Biochemist: The target is a bacterial DUF5679 domain-containing protein, and the binder is an antibody Fv.

Target sequence: MPIQPDNPFTPQAAKRWIKIPQWAQEKILANVFCGKCLGSVPIILEKAEMRDRDLILMGTCNNCGKKICRVVEPE

Starting Fv: VH: EVQLVESGGGLVKPGGSLKLSCAASGFKFAIYQMSWVRQTPEKRLEWVAMISQKGDTTYYPDSVKGRFTISRDNAKNTLYLQMSSLRSEDTAMYYCARGMAYVGFAYWGQGTLVTVSA VL: DIQMTQSPASQSASLGESVTITCLASQTVDFGLAWYQQKPGKSPQLLIYAASYLADGVPSRFSGSGSGTKFSFKISSLQAEDFVSYYCQQYGSPSMTFGGGTKLEIK

Modelled complex:
Amino acid sequence: MPIQPDNPFTPQAAKRWIKIPQWAQEKILANVFCGKCLGSVPIILEKAEMRDRDLILMGTCNNCGKKICRVVEPE
Amino acid sequence: EVQLVESGGGLVKPGGSLKLSCAASGFKFAIYQMSWVRQTPEKRLEWVAMISQKGDTTYYPDSVKGRFTISRDNAKNTLYLQMSSLRSEDTAMYYCARGMAYVGFAYWGQGTLVTVSA
Amino acid sequence: DIQMTQSPASQSASLGESVTITCLASQTVDFGLAWYQQKPGKSPQLLIYAASYLADGVPSRFSGSGSGTKFSFKISSLQAEDFVSYYCQQYGSPSMTFGGGTKLEIK
Repeated sequence: MPIQPDNPFTPQAAKRWIKIPQWAQEKILANVFCGKCLGSVPIILEKAEMRDRDLILMGTCNNCGKKICRVVEPE
Repeated sequence: EVQLVESGGGLVKPGGSLKLSCAASGFKFAIYQMSWVRQTPEKRLEWVAMISQKGDTTYYPDSVKGRFTISRDNAKNTLYLQMSSLRSEDTAMYYCARGMAYVGFAYWGQGTLVTVSA
Repeated sequence: DIQMTQSPASQSASLGESVTITCLASQTVDFGLAWYQQKPGKSPQLLIYAASYLADGVPSRFSGSGSGTKFSFKISSLQAEDFVSYYCQQYGSPSMTFGGGTKLEIK
């Protein structure tokens, strides 16, 4: 398993993530719904894993610090 | 557009210190890990430091550990490299680079030259 | 540390030809391998990540393959702007080491 320092991805999530074009990866990370901010916010990504066929991105809201997540469905 | 602009390079004597800066724009700086990568006069590329998004975790290769300190100020969108106890082998072009796990270094600055000479 | 052996150190070729550059890792890096292009006087630019994925905006004449310890980088139908330097980089270990580089020269 390749490991960079501070790697948030499980191997299975990484294989899914690398198939997403970089421009889309950037938009996904910058646009996660935060229930406290009631809007789209950047996520500081802490963990990424697969739940069934979905990629789950988990971390903290860059604006308010609350734990948030985003589901990335298969395409 | 993503921009990374390094500054602070110069000529310094062995044993000296220098602090490099990298001004970031065009992206949400605080959500990305950042690194410094240097290129020697022999054109070898060497990674020299990485810092987490929040700045609470840092990583260094043995060649610079204890002499270099990476830091960031997310409010100013700026990355830093404090270099001390400089040696002639630290002479290189120093690049600021943005990376994320499994993606490599997608964006690099233009570099700032550090020359360590008696 | 994982050592990256990049070969050849230099390569001559003509416009329209294809070339292949290789990197050998001293230990497995799985798919944690990137390829960079560097034009004279410029910083490196990412071409390939995760061994085989094209970075945004990179022409399809560039490709990468391999896994584990043996990796190849190929340029098909060489263009004039391709006669520059190329580097591999492993990021499958904490040390994140680069290959020694390959200078591609027009014949």

Where does it sit?

Structural biologist: Across the target's N-terminal loop, the helical stretch around Ile18 and Glu26, and the strand around Ile44. Binder residues carry HC or LC for heavy or light chain, numbered sequentially along each; unprefixed residues are the target's. All structures and binding outcomes here are computed, and none has been measured.

Biochemist: What do HC Ala30Ser in CDR-H1 and HC Tyr102Leu in CDR-H3 do?

Structural biologist: The modelled interface improves, making this the current lead. HC Ser30 adds a hydrogen bond to Asn62. HC Leu102 gives up tyrosine's bond to Asn7 but keeps Phe9 and Ala14 and reaches Ile3, Trp17 and Ile18. Branched leucine seems suited to this hydrophobic patch, though either substitution could be responsible.

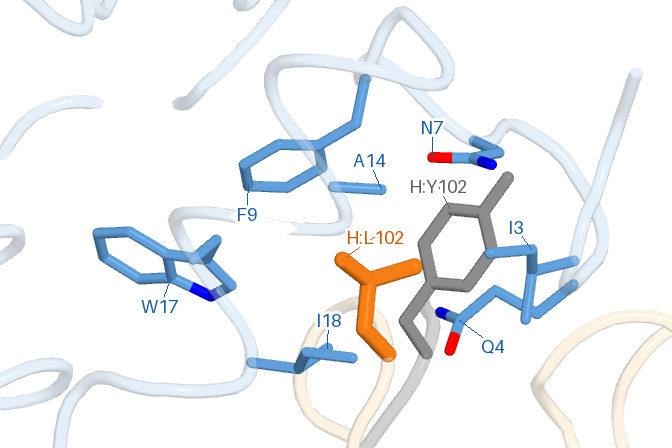
HC Tyr102Leu near Phe9, Trp17 and Ile18, with the old side chain gray, the new one orange and target residues blue. These views use one predicted model apiece and draw its polar contacts as dashes; some don't hold up in repeat predictions, and the text doesn't count them.

Biochemist: And HC Ala101Pro in CDR-H3 with LC Gly92Tyr in CDR-L3?

Structural biologist: Predicted affinity rises, and both are carried forward. HC Pro101 retains the Phe9 contact, adds a backbone hydrogen bond to Trp17 and may stiffen the loop. LC Tyr92 preserves glycine's backbone bond with Ile3 while laying a ring against Met1.

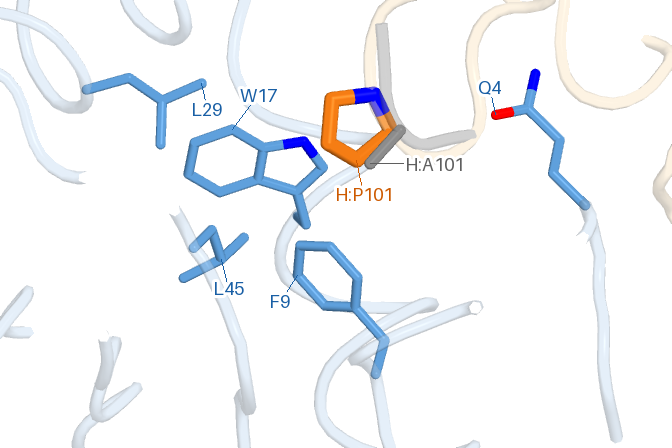
HC Ala101Pro with Phe9 and Trp17.

Biochemist: What about HC Lys54Arg in CDR-H2, HC Arg98Gly in CDR-H3 and LC Asp56Asn in CDR-L2?

Structural biologist: That step is predicted to impair binding and is dropped. HC Gly98 cannot replace arginine's salt bridge to Glu26, and HC Arg54 trades the Glu46 bridge for a hydrogen bond to Thr60. LC Asn56 keeps most contacts with Gln22 and Trp23. Lost charge pairing is a plausible cause.

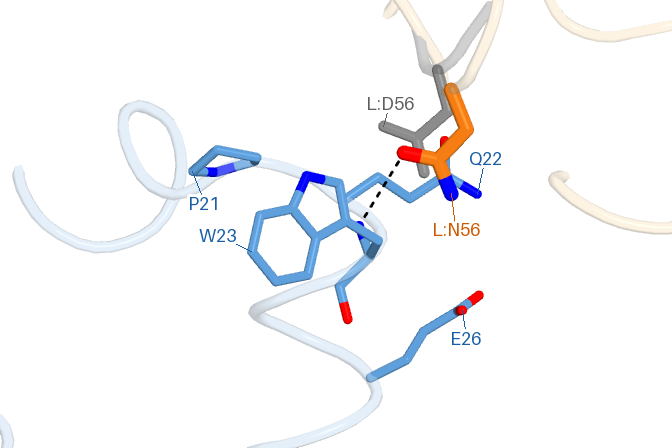
LC Asp56Asn beside Gln22 and Trp23.

Biochemist: Within CDR-L3, how do LC Tyr91Phe and LC Tyr92Ile fare?

Structural biologist: The modelled interface deteriorates, so the current lead stands. LC Phe91 loses tyrosine's contact with Gln4, and LC Ile92 holds neither Met1 nor the Ile3 backbone. The pair apparently loosens the grip on the target's N-terminus.

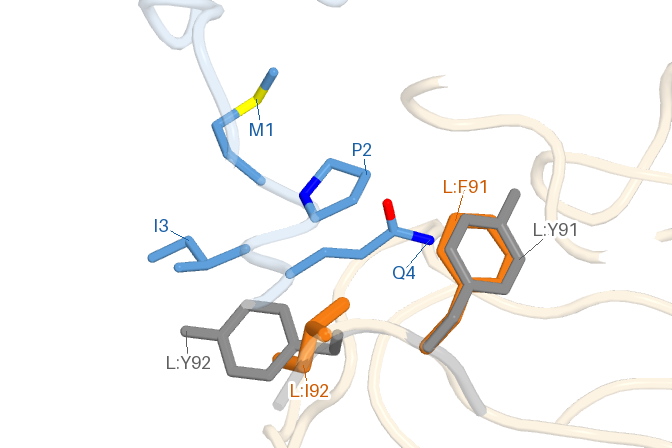
LC Tyr91Phe and LC Tyr92Ile by Met1, Ile3 and Gln4.

Biochemist: Suppose HC Lys28Pro in CDR-H1 joins HC Lys54Arg and LC Met96Tyr in CDR-L3?

Structural biologist: The set is predicted to be advantageous and becomes the current lead. This time HC Arg54 keeps Ile44 and the Glu46 salt bridge while also bonding to Thr60, as its broad guanidinium group allows. HC Pro28 rests against Pro42 as lysine does, and LC Tyr96 grazes Gln4 and Pro5, where methionine has no steady contact. The credit cannot be divided.

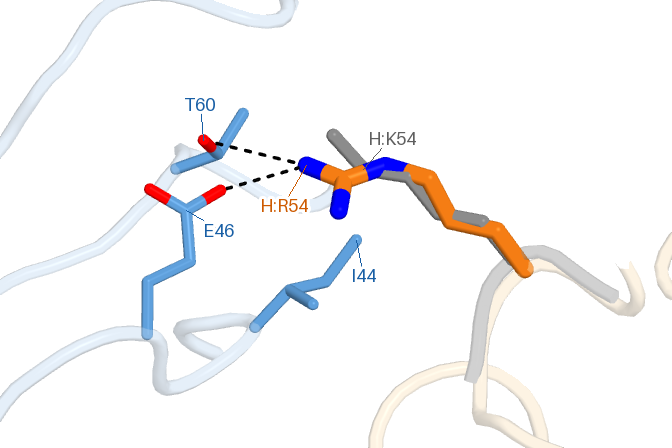
HC Lys54Arg with Ile44, Glu46 and Thr60.

Biochemist: Then HC Pro28Ser, HC Leu102Phe and LC Tyr91Ser?

Structural biologist: Predicted affinity falls, and none is kept. HC Ser28 still meets Pro42, but LC Ser91 loses a faint contact with the N-terminal loop. HC Phe102 retains only Ala14, whereas leucine also reaches Pro2, Phe9, Trp17 and Ile18. A rigid ring may fit this patch poorly.

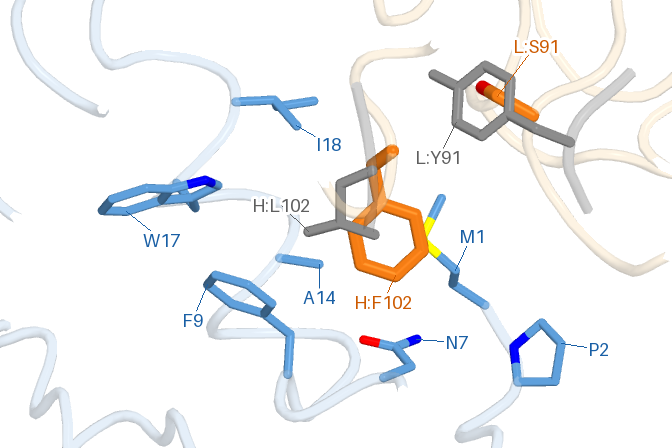
HC Leu102Phe and LC Tyr91Ser near Pro2, Phe9, Ala14 and Trp17.

Biochemist: How about HC Phe105Leu and HC Ala106Pro in CDR-H3, plus LC Pro94Val in CDR-L3?

Structural biologist: They are predicted to be tolerated, without displacing the current lead. HC position 105 has no steady target contact either way, HC Pro106 skims Gln22 like alanine, and LC Val94 takes over proline's nonpolar contact with Pro5.

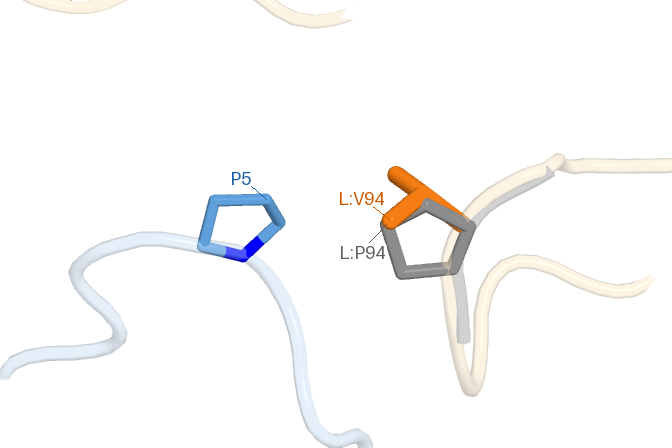
LC Pro94Val next to Pro5.

Biochemist: And LC Pro94Val with HC Gln33Val in CDR-H1?

Structural biologist: Predicted affinity holds level, so neither is adopted. LC Val94 again covers Pro5. HC Val33 cannot make glutamine's hydrogen bond to Asp6, perhaps a cheap loss because water can satisfy that partner.

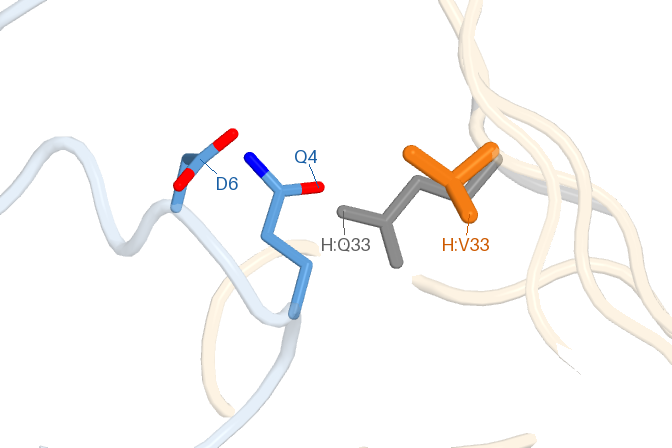
HC Gln33Val near Gln4 and Asp6.

Biochemist: What if HC Gln33Val accompanies HC Phe105Leu?

Structural biologist: The modelled interface is about as good, and the current lead stays. The Asp6 bond disappears again, and HC Leu105 remains off the target, while HC Pro101 picks up Trp17 and Leu29. That Asp6 bond looks dispensable.

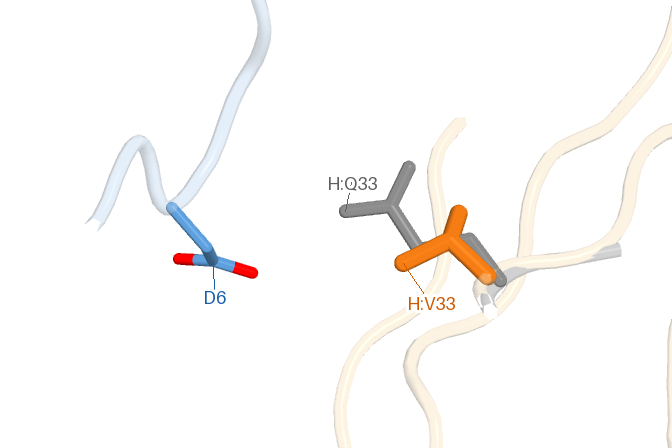
HC Gln33Val with Asp6.

Biochemist: Take HC Met100Leu and HC Ala106Pro in CDR-H3, with LC Phe31Glu in CDR-L1.

Structural biologist: Predicted binding scarcely moves, so they are set aside. HC Leu100 swaps a marginal Leu29 contact for Gln22 and Glu26, and HC Pro106 still skims Gln22. Charged LC Glu31 sheds the ring's contacts with Met1 and Pro2 and only brushes Ile18. Gains and losses may cancel.

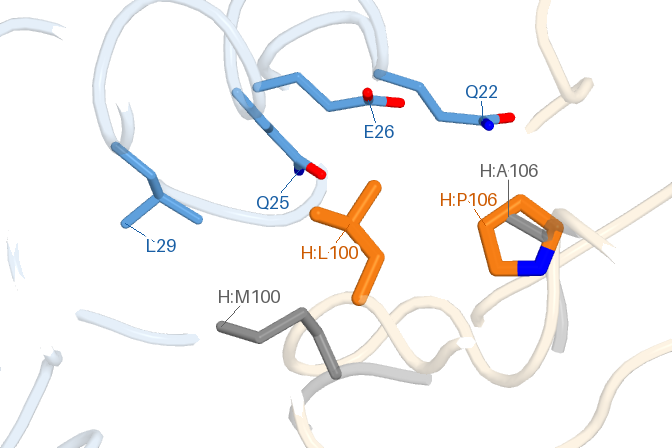
HC Met100Leu and HC Ala106Pro near Gln22, Glu26 and Leu29.

Biochemist: What happens with HC Ile31Tyr in CDR-H1 and HC Tyr107Pro in CDR-H3?

Structural biologist: The step is predicted to be severely damaging and is discarded. No reliable bound arrangement emerges, so only the old contacts offer clues. HC Ile31 nestles among Leu29, Pro42, Ile43, Ile44 and Asn62, where tyrosine might be too bulky. Proline cannot supply HC Tyr107's hydrogen bond to Glu26 and might distort the loop. Either could be to blame.

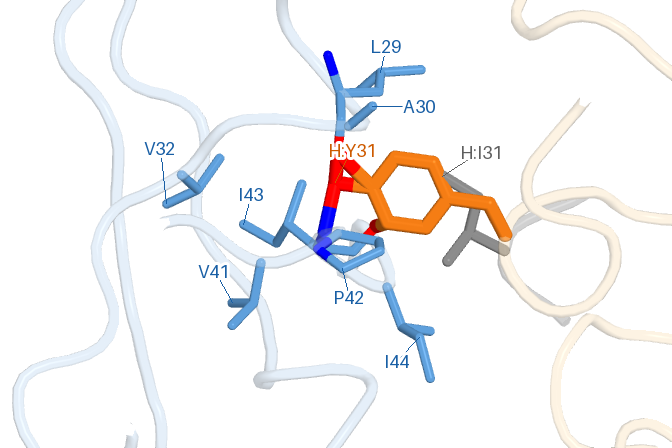
HC Ile31Tyr among Leu29, Pro42, Ile43 and Ile44.

Biochemist: In CDR-L2, what of LC Ala50Lys and LC Tyr53Asn?

Structural biologist: Predicted affinity falls, leaving the current lead in place. LC Lys50 still touches Ile18, but LC Asn53 loses Lys19 and most of tyrosine's hold on Ile18. LC Phe31 also slips off Ile18. That hydrophobic side chain probably prefers less polar neighbours.

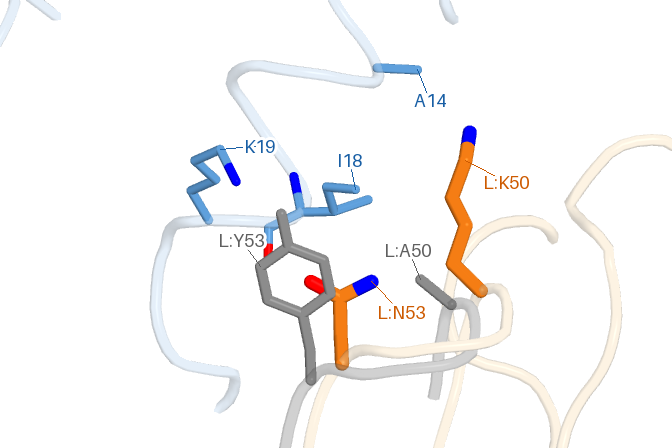
LC Ala50Lys and LC Tyr53Asn by Ile18 and Lys19.

Biochemist: And HC Thr57Ser in CDR-H2 with HC Gly99Asn in CDR-H3?

Structural biologist: Both together are predicted to be neutral and are not retained. Neither position steadily engages the target, before or after.

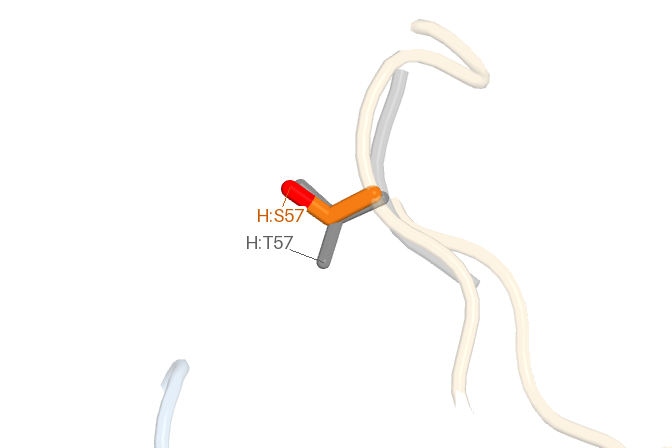
HC Thr57Ser, with no target residue close enough to draw.

Biochemist: How do HC Leu102Val, LC Tyr49Leu in the framework and LC Asp56Phe do?

Structural biologist: The modelled interface deteriorates, and they are rejected. Shorter HC Val102 misses Pro2 and Trp17. LC Leu49 still touches Ile18 but loses Gln22 and tyrosine's bond to the Ile18 backbone. LC Phe56 leans on Trp23 without aspartate's hydrogen bonds to Gln22 and Trp23. Any of these losses could contribute.

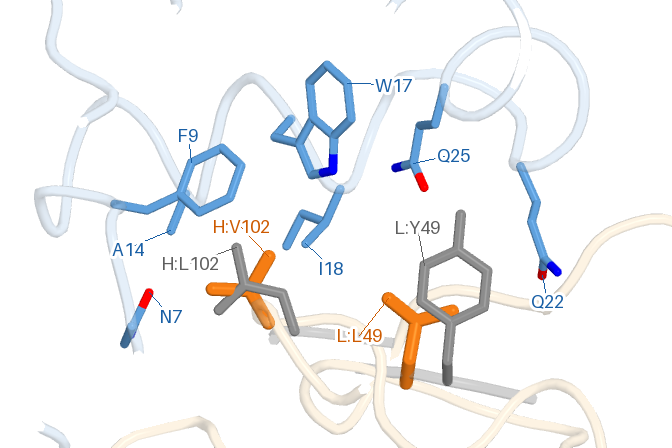
HC Leu102Val and LC Tyr49Leu near Trp17, Ile18 and Gln22.

Biochemist: What about LC Asp56Asn with LC Ser93Glu in CDR-L3?

Structural biologist: Predicted affinity is essentially unchanged, as is the current lead. LC Asn56 still bonds to Gln22 and Trp23, suggesting aspartate's charge is optional, and LC Glu93 grazes Ile3 as serine does. With HC Arg54 also accommodated, suspicion for the earlier decline involving both falls on HC Arg98Gly, though it is never tested alone.

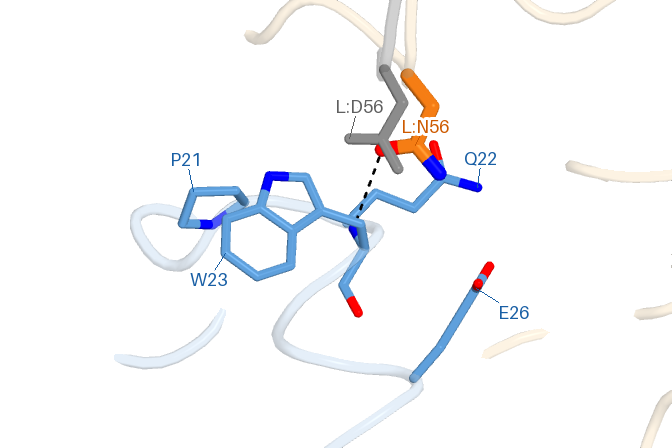
LC Asp56Asn with Gln22 and Trp23.

Biochemist: And HC Tyr59Asp in CDR-H2, LC Tyr49His and LC Ser93Leu?

Structural biologist: They are predicted to be tolerated, but go no further. HC Asp59 lets go of Pro5, LC His49 loses the backbone bond and only brushes Ile18 and Gln22, and LC Leu93 remains marginal at Ile3. The contacts do not explain why these losses cost so little.

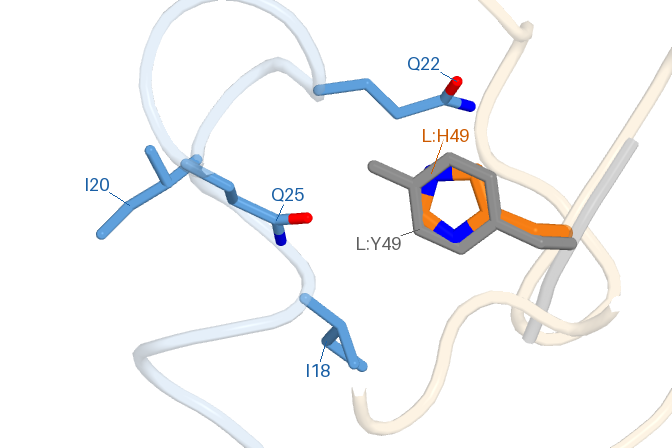
LC Tyr49His near Ile18 and Gln22.

Biochemist: What comes of HC Pro101Ile, LC Tyr49Trp and LC Tyr53Lys?

Structural biologist: The modelled interface neither improves nor deteriorates appreciably, so the current lead remains. HC Ile101 meets Asn7 and Pro8, as proline does in that lead. LC Trp49 covers Ile18 and Gln22 without the hydrogen bond. LC Lys53 loses Lys19 but keeps Ile18, plausibly through its long aliphatic stem.

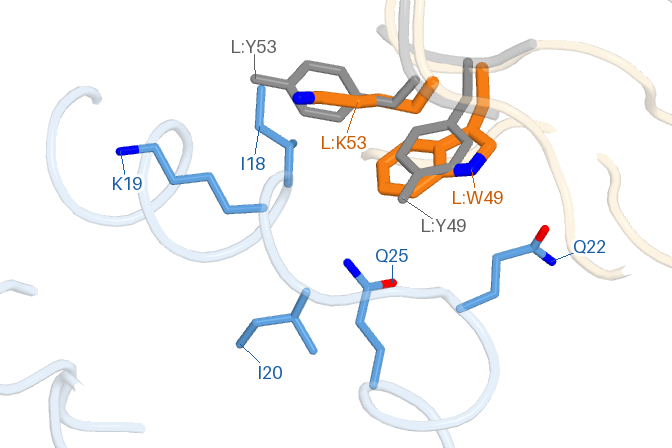
LC Tyr49Trp and LC Tyr53Lys around Ile18, Lys19 and Gln22.

Biochemist: Which design is best overall?

Structural biologist: The one combining HC Lys28Pro, HC Ala30Ser, HC Lys54Arg, HC Ala101Pro, HC Tyr102Leu, LC Gly92Tyr and LC Met96Tyr. Its predicted binding is far better than the starting design's, and its interface is confidently modelled.

Final Fv: VH: EVQLVESGGGLVKPGGSLKLSCAASGFPFSIYQMSWVRQTPEKRLEWVAMISQRGDTTYYPDSVKGRFTISRDNAKNTLYLQMSSLRSEDTAMYYCARGMPLVGFAYWGQGTLVTVSA VL: DIQMTQSPASQSASLGESVTITCLASQTVDFGLAWYQQKPGKSPQLLIYAASYLADGVPSRFSGSGSGTKFSFKISSLQAEDFVSYYCQQYYSPSYTFGGGTKLEIK

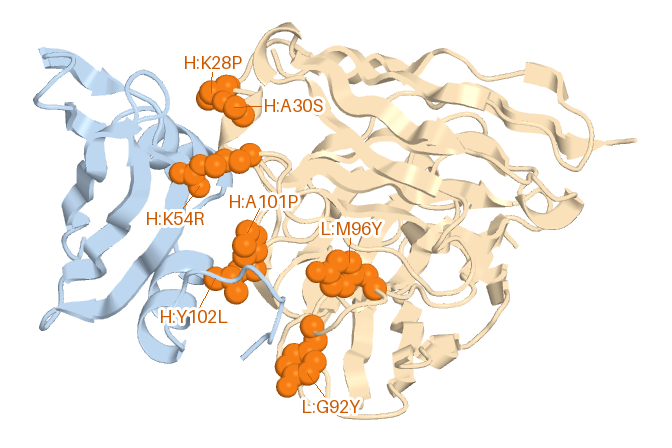
The final complex, with the target pale blue, the binder pale orange and side chains that differ from the start as orange spheres.

Biochemist: So what does this target want?

Structural biologist: The predictions favor fitted hydrophobic side chains: leucine at HC 102 against Phe9, Trp17 and Ile18, isoleucine at HC 31 between Leu29 and the strand, and tyrosine at LC 92 along the N-terminus, with nonpolar cover for Ile18 around LC 50 and 53. On the polar side, they favor HC Arg98 and HC Tyr107 at Glu26, HC Arg54 at Glu46 and Thr60, HC Ser30 at Asn62, and aspartate or asparagine at LC 56.

They disfavor combinations that put a ring or a shorter chain at HC 102, remove the Glu26 partners, enlarge HC 31, replace the tyrosines at LC 91 and 92, or make both LC 50 and 53 polar. HC 33, 57 and 105 and LC 93 and 94 appear more permissive. Because substitutions come in groups, each single-position preference remains an inference.